# Fitting a minibinder to a class I methyltransferase

How should a small helical protein meet a surface where oily and charged groups sit side by side? This site on a class I SAM-dependent methyltransferase from Actinomycetes mixes tryptophans with arginines along one helix, and a proline with an aspartate and a lysine on nearby strands and their connecting loop. A binder has to cover the nonpolar parts without stranding the charges away from water.

Target sequence: MSEQHDFDRAYWERRWQEGHHGGAVGTSDPHPYLAEETSGLTPGTALDAGCGTGTEAIWLASHGWQVTAVDITSAALAVAAEHATASGVSERLRWVEADLTAWAPEARFDLVTTHYAHPVMPQLAFYDRISTWVAPGGTLLIVGHLHAPGATGHGHHPPEEASVTLADIIAGLDSTTWEILTAEEHHRTVTDPGGQEKTLHDVVVRATRRS

Starting minibinder, 71 residues in three helices: MTRKEAKERIKELLDILYGYIAELESIEDQKSVFYDIVDLATEYGLFSKSLVDKLEKIFDWMKMYNRYYGN

The predicted pose of the binder on its target:
Amino acid sequence: MSEQHDFDRAYWERRWQEGHHGGAVGTSDPHPYLAEETSGLTPGTALDAGCGTGTEAIWLASHGWQVTAVDITSAALAVAAEHATASGVSERLRWVEADLTAWAPEARFDLVTTHYAHPVMPQLAFYDRISTWVAPGGTLLIVGHLHAPGATGHGHHPPEEASVTLADIIAGLDSTTWEILTAEEHHRTVTDPGGQEKTLHDVVVRATRRS
Amino acid sequence: MTRKEAKERIKELLDILYGYIAELESIEDQKSVFYDIVDLATEYGLFSKSLVDKLEKIFDWMKMYNRYYGN
């Protein structure tokens, strides 16, 4: 009798490291906010703040951007580099292992973006910090999730000071410096594996830095 | 433990894991129970199509959950 199933711990751990979604819990791929919001931009230099395993950074590199991708997790960056090699875009990517609460780039970028990153600092302060890295005429793209204090009443939610609203993000983008081109909330209902409905709350903000 | 006992333990762990998912427990806690199931099924040869299908759905959810809530 054969026991040769490849569903052991090593199988699942390898898949955890692979950096793409394997199933259709709400979607088999991330919502295409990045593609939609960057479609009108001429590729230049980009910073991906909190890049994880590199999905967005590699997408940008595949579309002509010269990308600096920053994450605190060395294991995630190792996976990202493997994926970039497999995608043939390593020459357009620079991986930086760094803590975004302390690290800053030496230059400004034509695009600064962040997708669901939560460094150990207040979230609005994080958004303000990365906004200073946008070159004049450049773009800030924030893709994040929204939290309401006590909305579920359970679980391991971020501390209340990490909760933000779309209005809070907009208020931090002073109109003499920023032209806001996208400011949207997205509300998606998904069903968890146990059959319970969950609501995913996204925010998408795109702003151009005035000269 | 016997193979029969391992089957029953996997059923118990699945119930625990679904509860963790429903209550939005940390990704670390969800993964811990997930891998307990995988280790038992590996040791006792218990990967049925039904179990693997459930594990696939849970795994996909855990990856999505980590992206949205795993900070």

Every structure and outcome here was predicted computationally, and none was tested in the lab. Each mutant was made from the best design so far, called the reference, and compared with it.

## W61->V

W61, on the binder's third helix, lay against target V190, D192, P193 and K198. Put simply, W61->V was predicted to make the binder stick less tightly, and it was dropped.

Valine reached only P193, and the binder's first helix lost contact with target G194 and D192. A small branched side chain probably could not span the surface that the indole had covered.

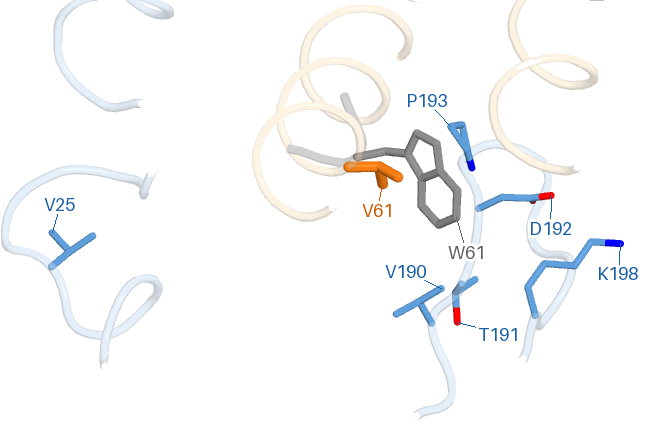
W61->V beside target V190, D192, P193 and K198, with the old side chain gray, the new one orange and target residues blue. In every panel, a dashed line is a polar contact in that particular model; a bond that most other predictions lack is treated as absent in the text.

## K31->R + W61->Y

K31, on the binder's second helix, touched target W16, while W61 covered the patch around target P193. Carrying both substitutions, the binder was expected to bind like the reference, which stayed in place.

Arginine still met W16. Tyrosine kept D192 and P193 but gave up V190 and K198. Set beside the valine result, this suggests that an aromatic ring supplies much of what position 61 needs, although tyrosine was never tried alone.

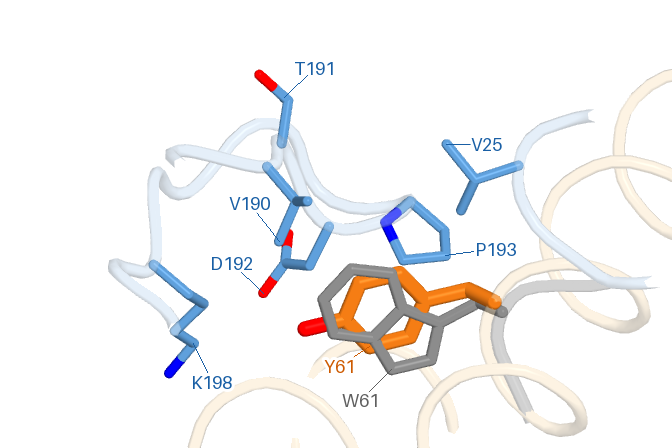
W61->Y with target V190, D192, P193 and K198.

## K31->Y + V38->Q

Binder K31 leaned on target W16, and V38, on the same helix, nestled among target D8, R9 and W12. This mutant's predicted affinity came out far behind the reference, and it was discarded.

No reliable binding arrangement emerged, so there were no new contacts to read. Polar glutamine may have suited the snug valine site poorly, or tyrosine may have crowded W16.

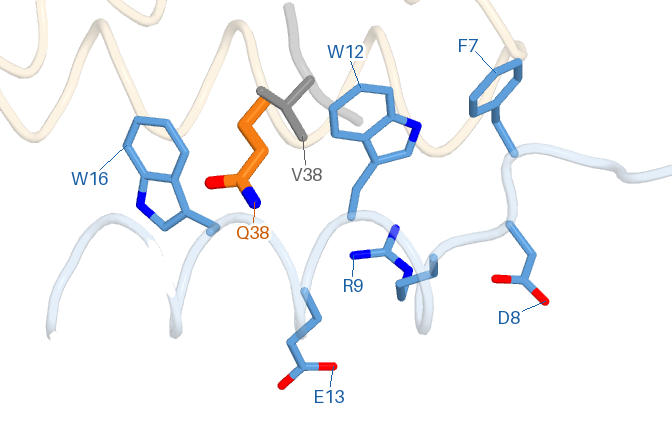
V38->Q with target D8, R9 and W12.

## F47->H

F47, in the loop between the binder's second and third helices, rested against target F7. The modelled interaction was essentially unaffected by F47->H, and the reference was retained.

Histidine kept that contact and hydrogen-bonded to the backbone of target D6 and F7. The new bonds may only have repaid the cost of taking a polar ring out of water.

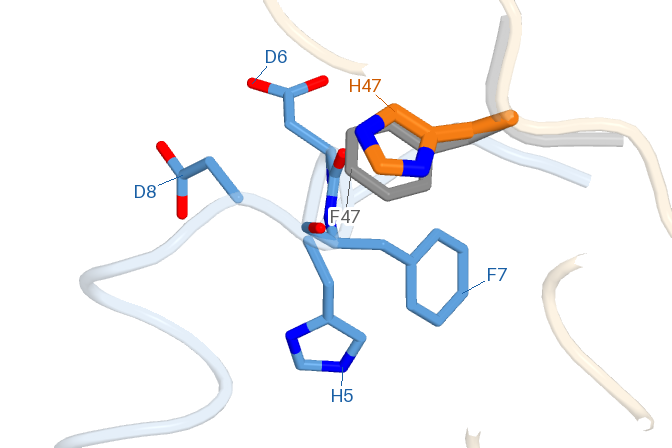
F47->H near target D6, F7 and D8.

## K57->N + I58->F

On the binder's third helix, K57 grazed target P193 and I58 sat against it. For this mutant, computed affinity declined sharply, and neither substitution was kept.

The binder could not be placed on the target with confidence. Phenylalanine may have been too bulky beside P193, or asparagine, a poor helix former, may have weakened the helix.

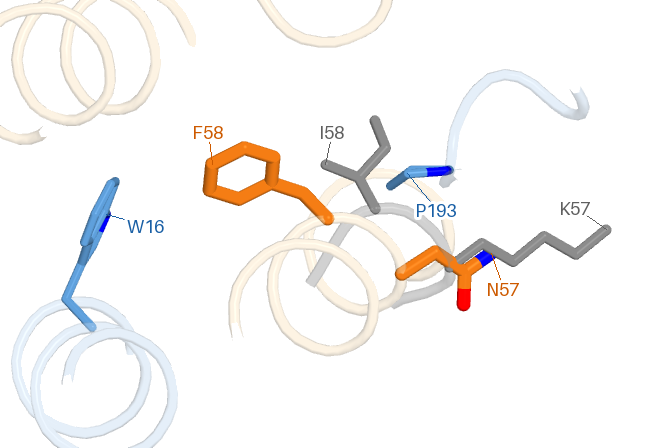
K57->N + I58->F with target W16 and P193.

## E25->K

E25, in the loop after the binder's first helix, had no consistent target partner. In short, E25->K left the binder predicted to stick about as before, and it was not adopted.

Lysine merely brushed target G155. The charge reversal probably mattered little because neither side chain really engaged the target.

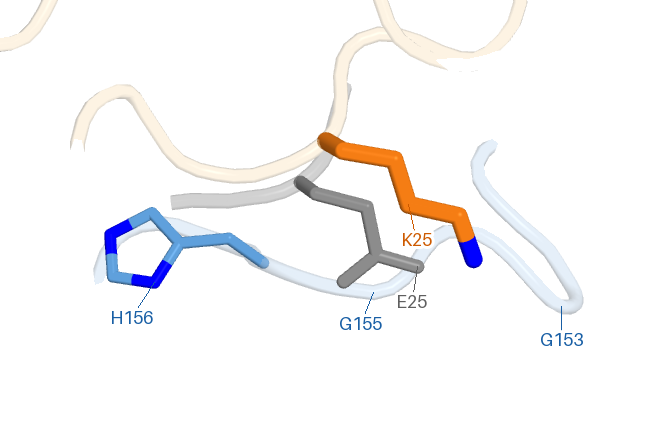
E25->K near target G153, G155 and H156.

## L24->D

L24, in the same binder loop, skimmed target G155, H156, H157 and K198. Carrying L24->D, the binder was predicted to bind better, and it became the reference.

Aspartate formed a salt bridge with K198, and the backbone of binder I21 gained a hydrogen bond to that lysine, although binder Y69 lost target H147. The likely gain came from trading a loosely placed hydrophobic group for a complementary charge.

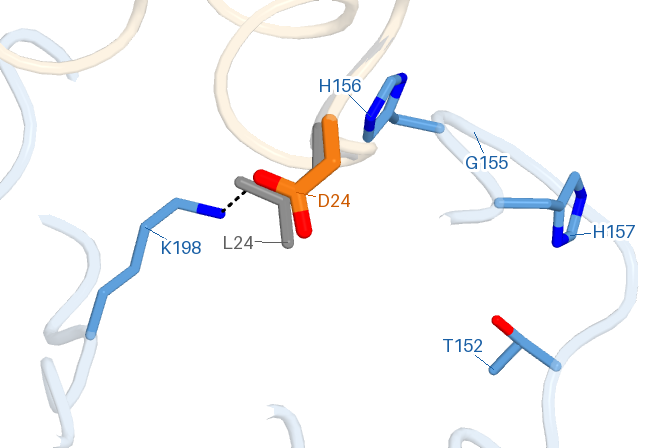
L24->D with target G155, H156, H157 and K198.

## F47->V + Y65->M

Binder F47 contacted target F7, whereas Y65, on the third helix, made no lasting contact. This mutant's computed affinity came out ahead of the reference, so both substitutions were carried forward.

Valine still met F7, and methionine lightly touched target L200. Binder W61 also gained target T191, binder Y68 gained side-chain packing with target H145, and binder R67 hydrogen-bonded to the backbone of target H115. The third helix may have settled more closely, but neither substitution can be credited alone.

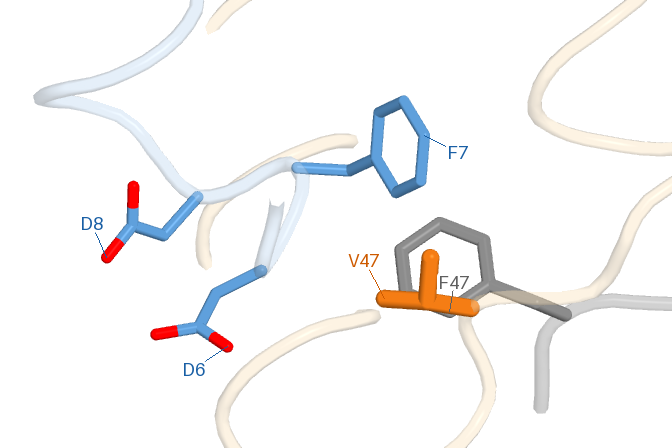
F47->V beside target D6, F7 and D8.

## E23->Y + E56->K

E23, ending the binder's first helix, brushed target G153 and H154. Binder E56, on the third helix, lay against target W12 and formed a salt bridge with target R15. The predicted interaction was about the same with this pair, and the reference stood.

Tyrosine only grazed H154. Lysine lost the salt bridge but kept W12 and reached target F7, while binder D24 picked up target T152. Either the bridge was dispensable or these additions offset its loss.

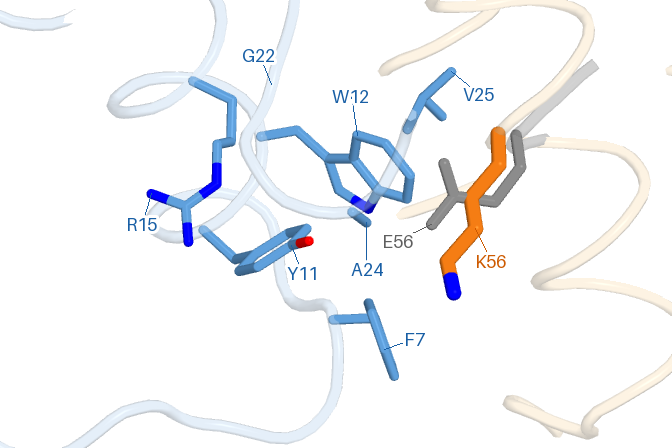
Binder E56->K with target F7, W12 and R15.

## Y69->L

Y69, at the end of the binder's third helix, rested on target H145 and H147. For Y69->L, predicted affinity declined, so tyrosine stayed.

Leucine made only glancing contact with target H118, H145 and P149, though binder M65 settled against target L200. A flat ring probably fits these histidines better than a shorter, branched chain.

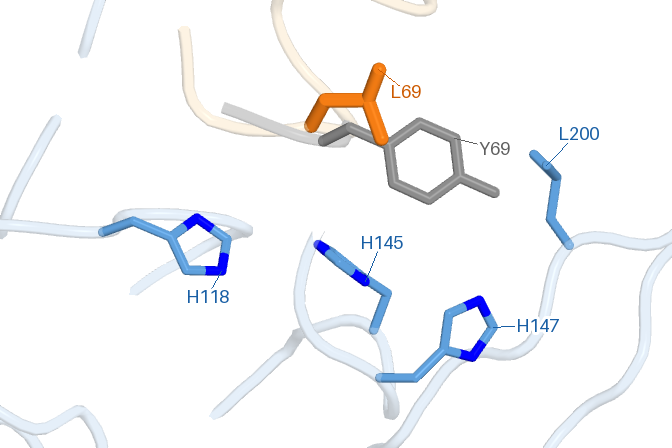
Y69->L among target H118, H145, H147 and L200.

## I21->A

I21, on the binder's first helix, pressed against target D192 and P193 while its backbone bonded to target K198. Put simply, I21->A loosened the predicted grip and was rejected.

Alanine preserved the backbone bond and the P193 contact but no longer reached D192. This suggests that isoleucine's bulk contributed in its own right.

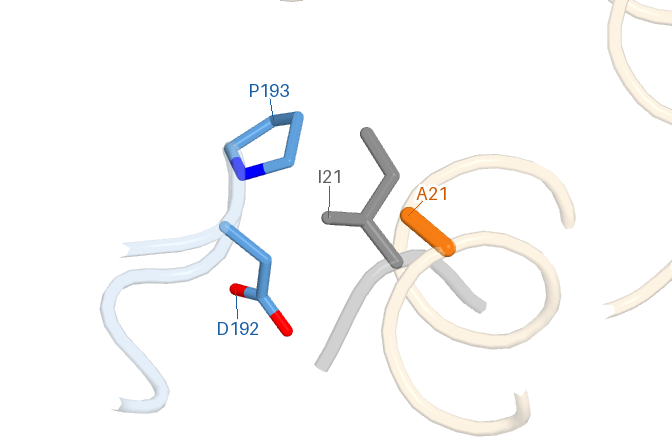
I21->A beside target D192 and P193.

## K63->Q

In the reference, K63 on the binder's third helix lay against target W16, G19 and H20. Carrying K63->Q, the binder was expected to bind better, and it took over as the reference.

Glutamine kept those contacts and hydrogen-bonded to the backbone of target R15, as lysine had in the starting design. A neutral amide may make this bond more cheaply, without bringing a positive charge close to an arginine.

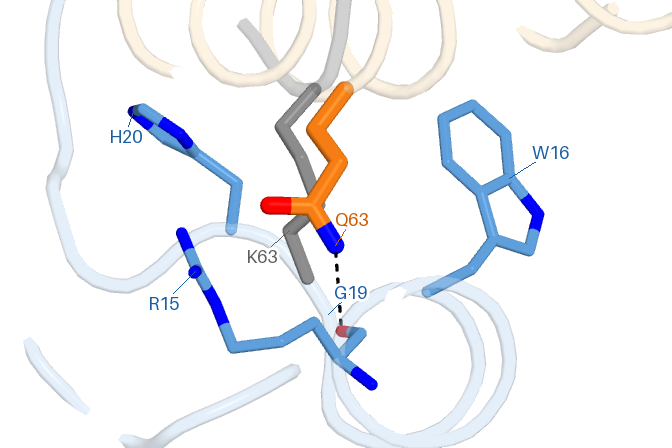
K63->Q with target R15, W16, G19 and H20.

## M62->R

M62, on the binder's third helix, sat against target W16. The modelled affinity of M62->R came out far behind the reference, and methionine was retained.

Arginine still touched W16, but binder Q63 lost its bond to the target R15 backbone. That alone hardly explains so large a drop. Burying a charge where methionine had fitted is a plausible further cost.

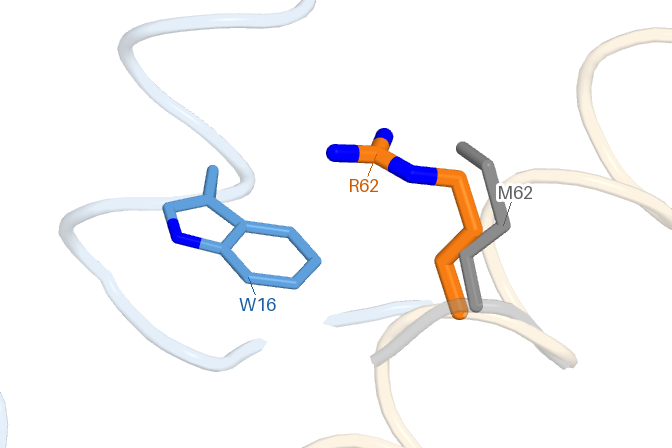
M62->R beside target W16.

## A22->P + Y35->F

The backbone of A22, on the binder's first helix, bonded to target K198. Y35, on the second, contacted target R9, W12 and E13 and hydrogen-bonded to the E13 backbone. The predicted interaction suffered badly, and the pair was discarded.

Proline lost steady contact, and binder I21 also lost its bond to K198. Phenylalanine kept the ring contacts but lacked the hydroxyl for bonding to E13. Helix distortion by proline, the missing hydroxyl, or both could be responsible.

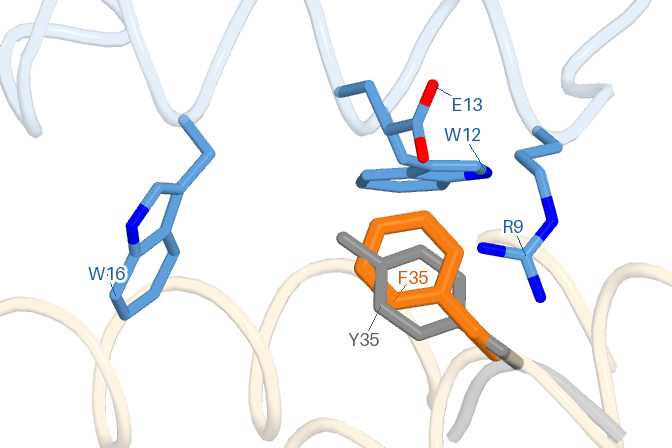
Y35->F with target R9, W12, E13 and W16.

## E56->F

Binder E56 still touched target W12 and paired with target R15. For E56->F, computed affinity declined, leaving the reference unchanged.

Phenylalanine met target F7, Y11 and W12, but R15 lost its salt bridges to both binder E56 and binder D60. Since lysine had been tolerated at position 56, the additional loss at D60 or the ring's bulk seems a likelier cause than removing glutamate alone.

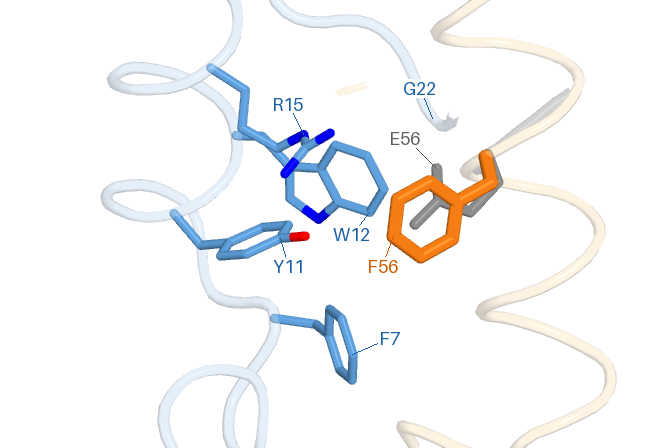
Binder E56->F with target F7, Y11, W12 and R15.

## L24->D + F47->V + K63->Q + Y65->M

The best design carried these four substitutions. It was predicted to bind far better than the start, with a confidently modelled interface.

Final sequence: MTRKEAKERIKELLDILYGYIAEDESIEDQKSVFYDIVDLATEYGLVSKSLVDKLEKIFDWMQMMNRYYGN

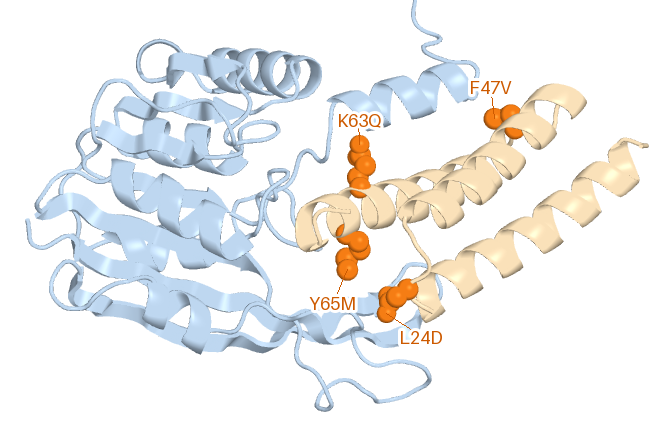
The final complex, with the target pale blue, the binder pale orange and the side chains that differ from the start as orange spheres.

## What this target wants

The predictions favored a largely nonpolar cover for target W12 and W16, supplied by binder F34, Y35, V38, L55, F59 and M62. Around its rim, binder D39 paired with target R9, binder E56 and D60 paired with target R15, and neutral Q63 bonded to the target backbone. Binder position 47, facing target F7, did not need a ring.

Around target P193, they favored an aromatic residue at binder position 61 and isoleucine's bulk at 21, with aspartate at 24 and the backbone of 21 and 22 holding target K198. Near target H145, tyrosine served better than leucine at binder position 69.

The predictions argued against shrinking binder residues 21 or 61, or placing arginine at 62 or phenylalanine at 56. K31->Y + V38->Q, K57->N + I58->F and A22->P + Y35->F also looked best avoided, though the damaging member of each pair remained unknown.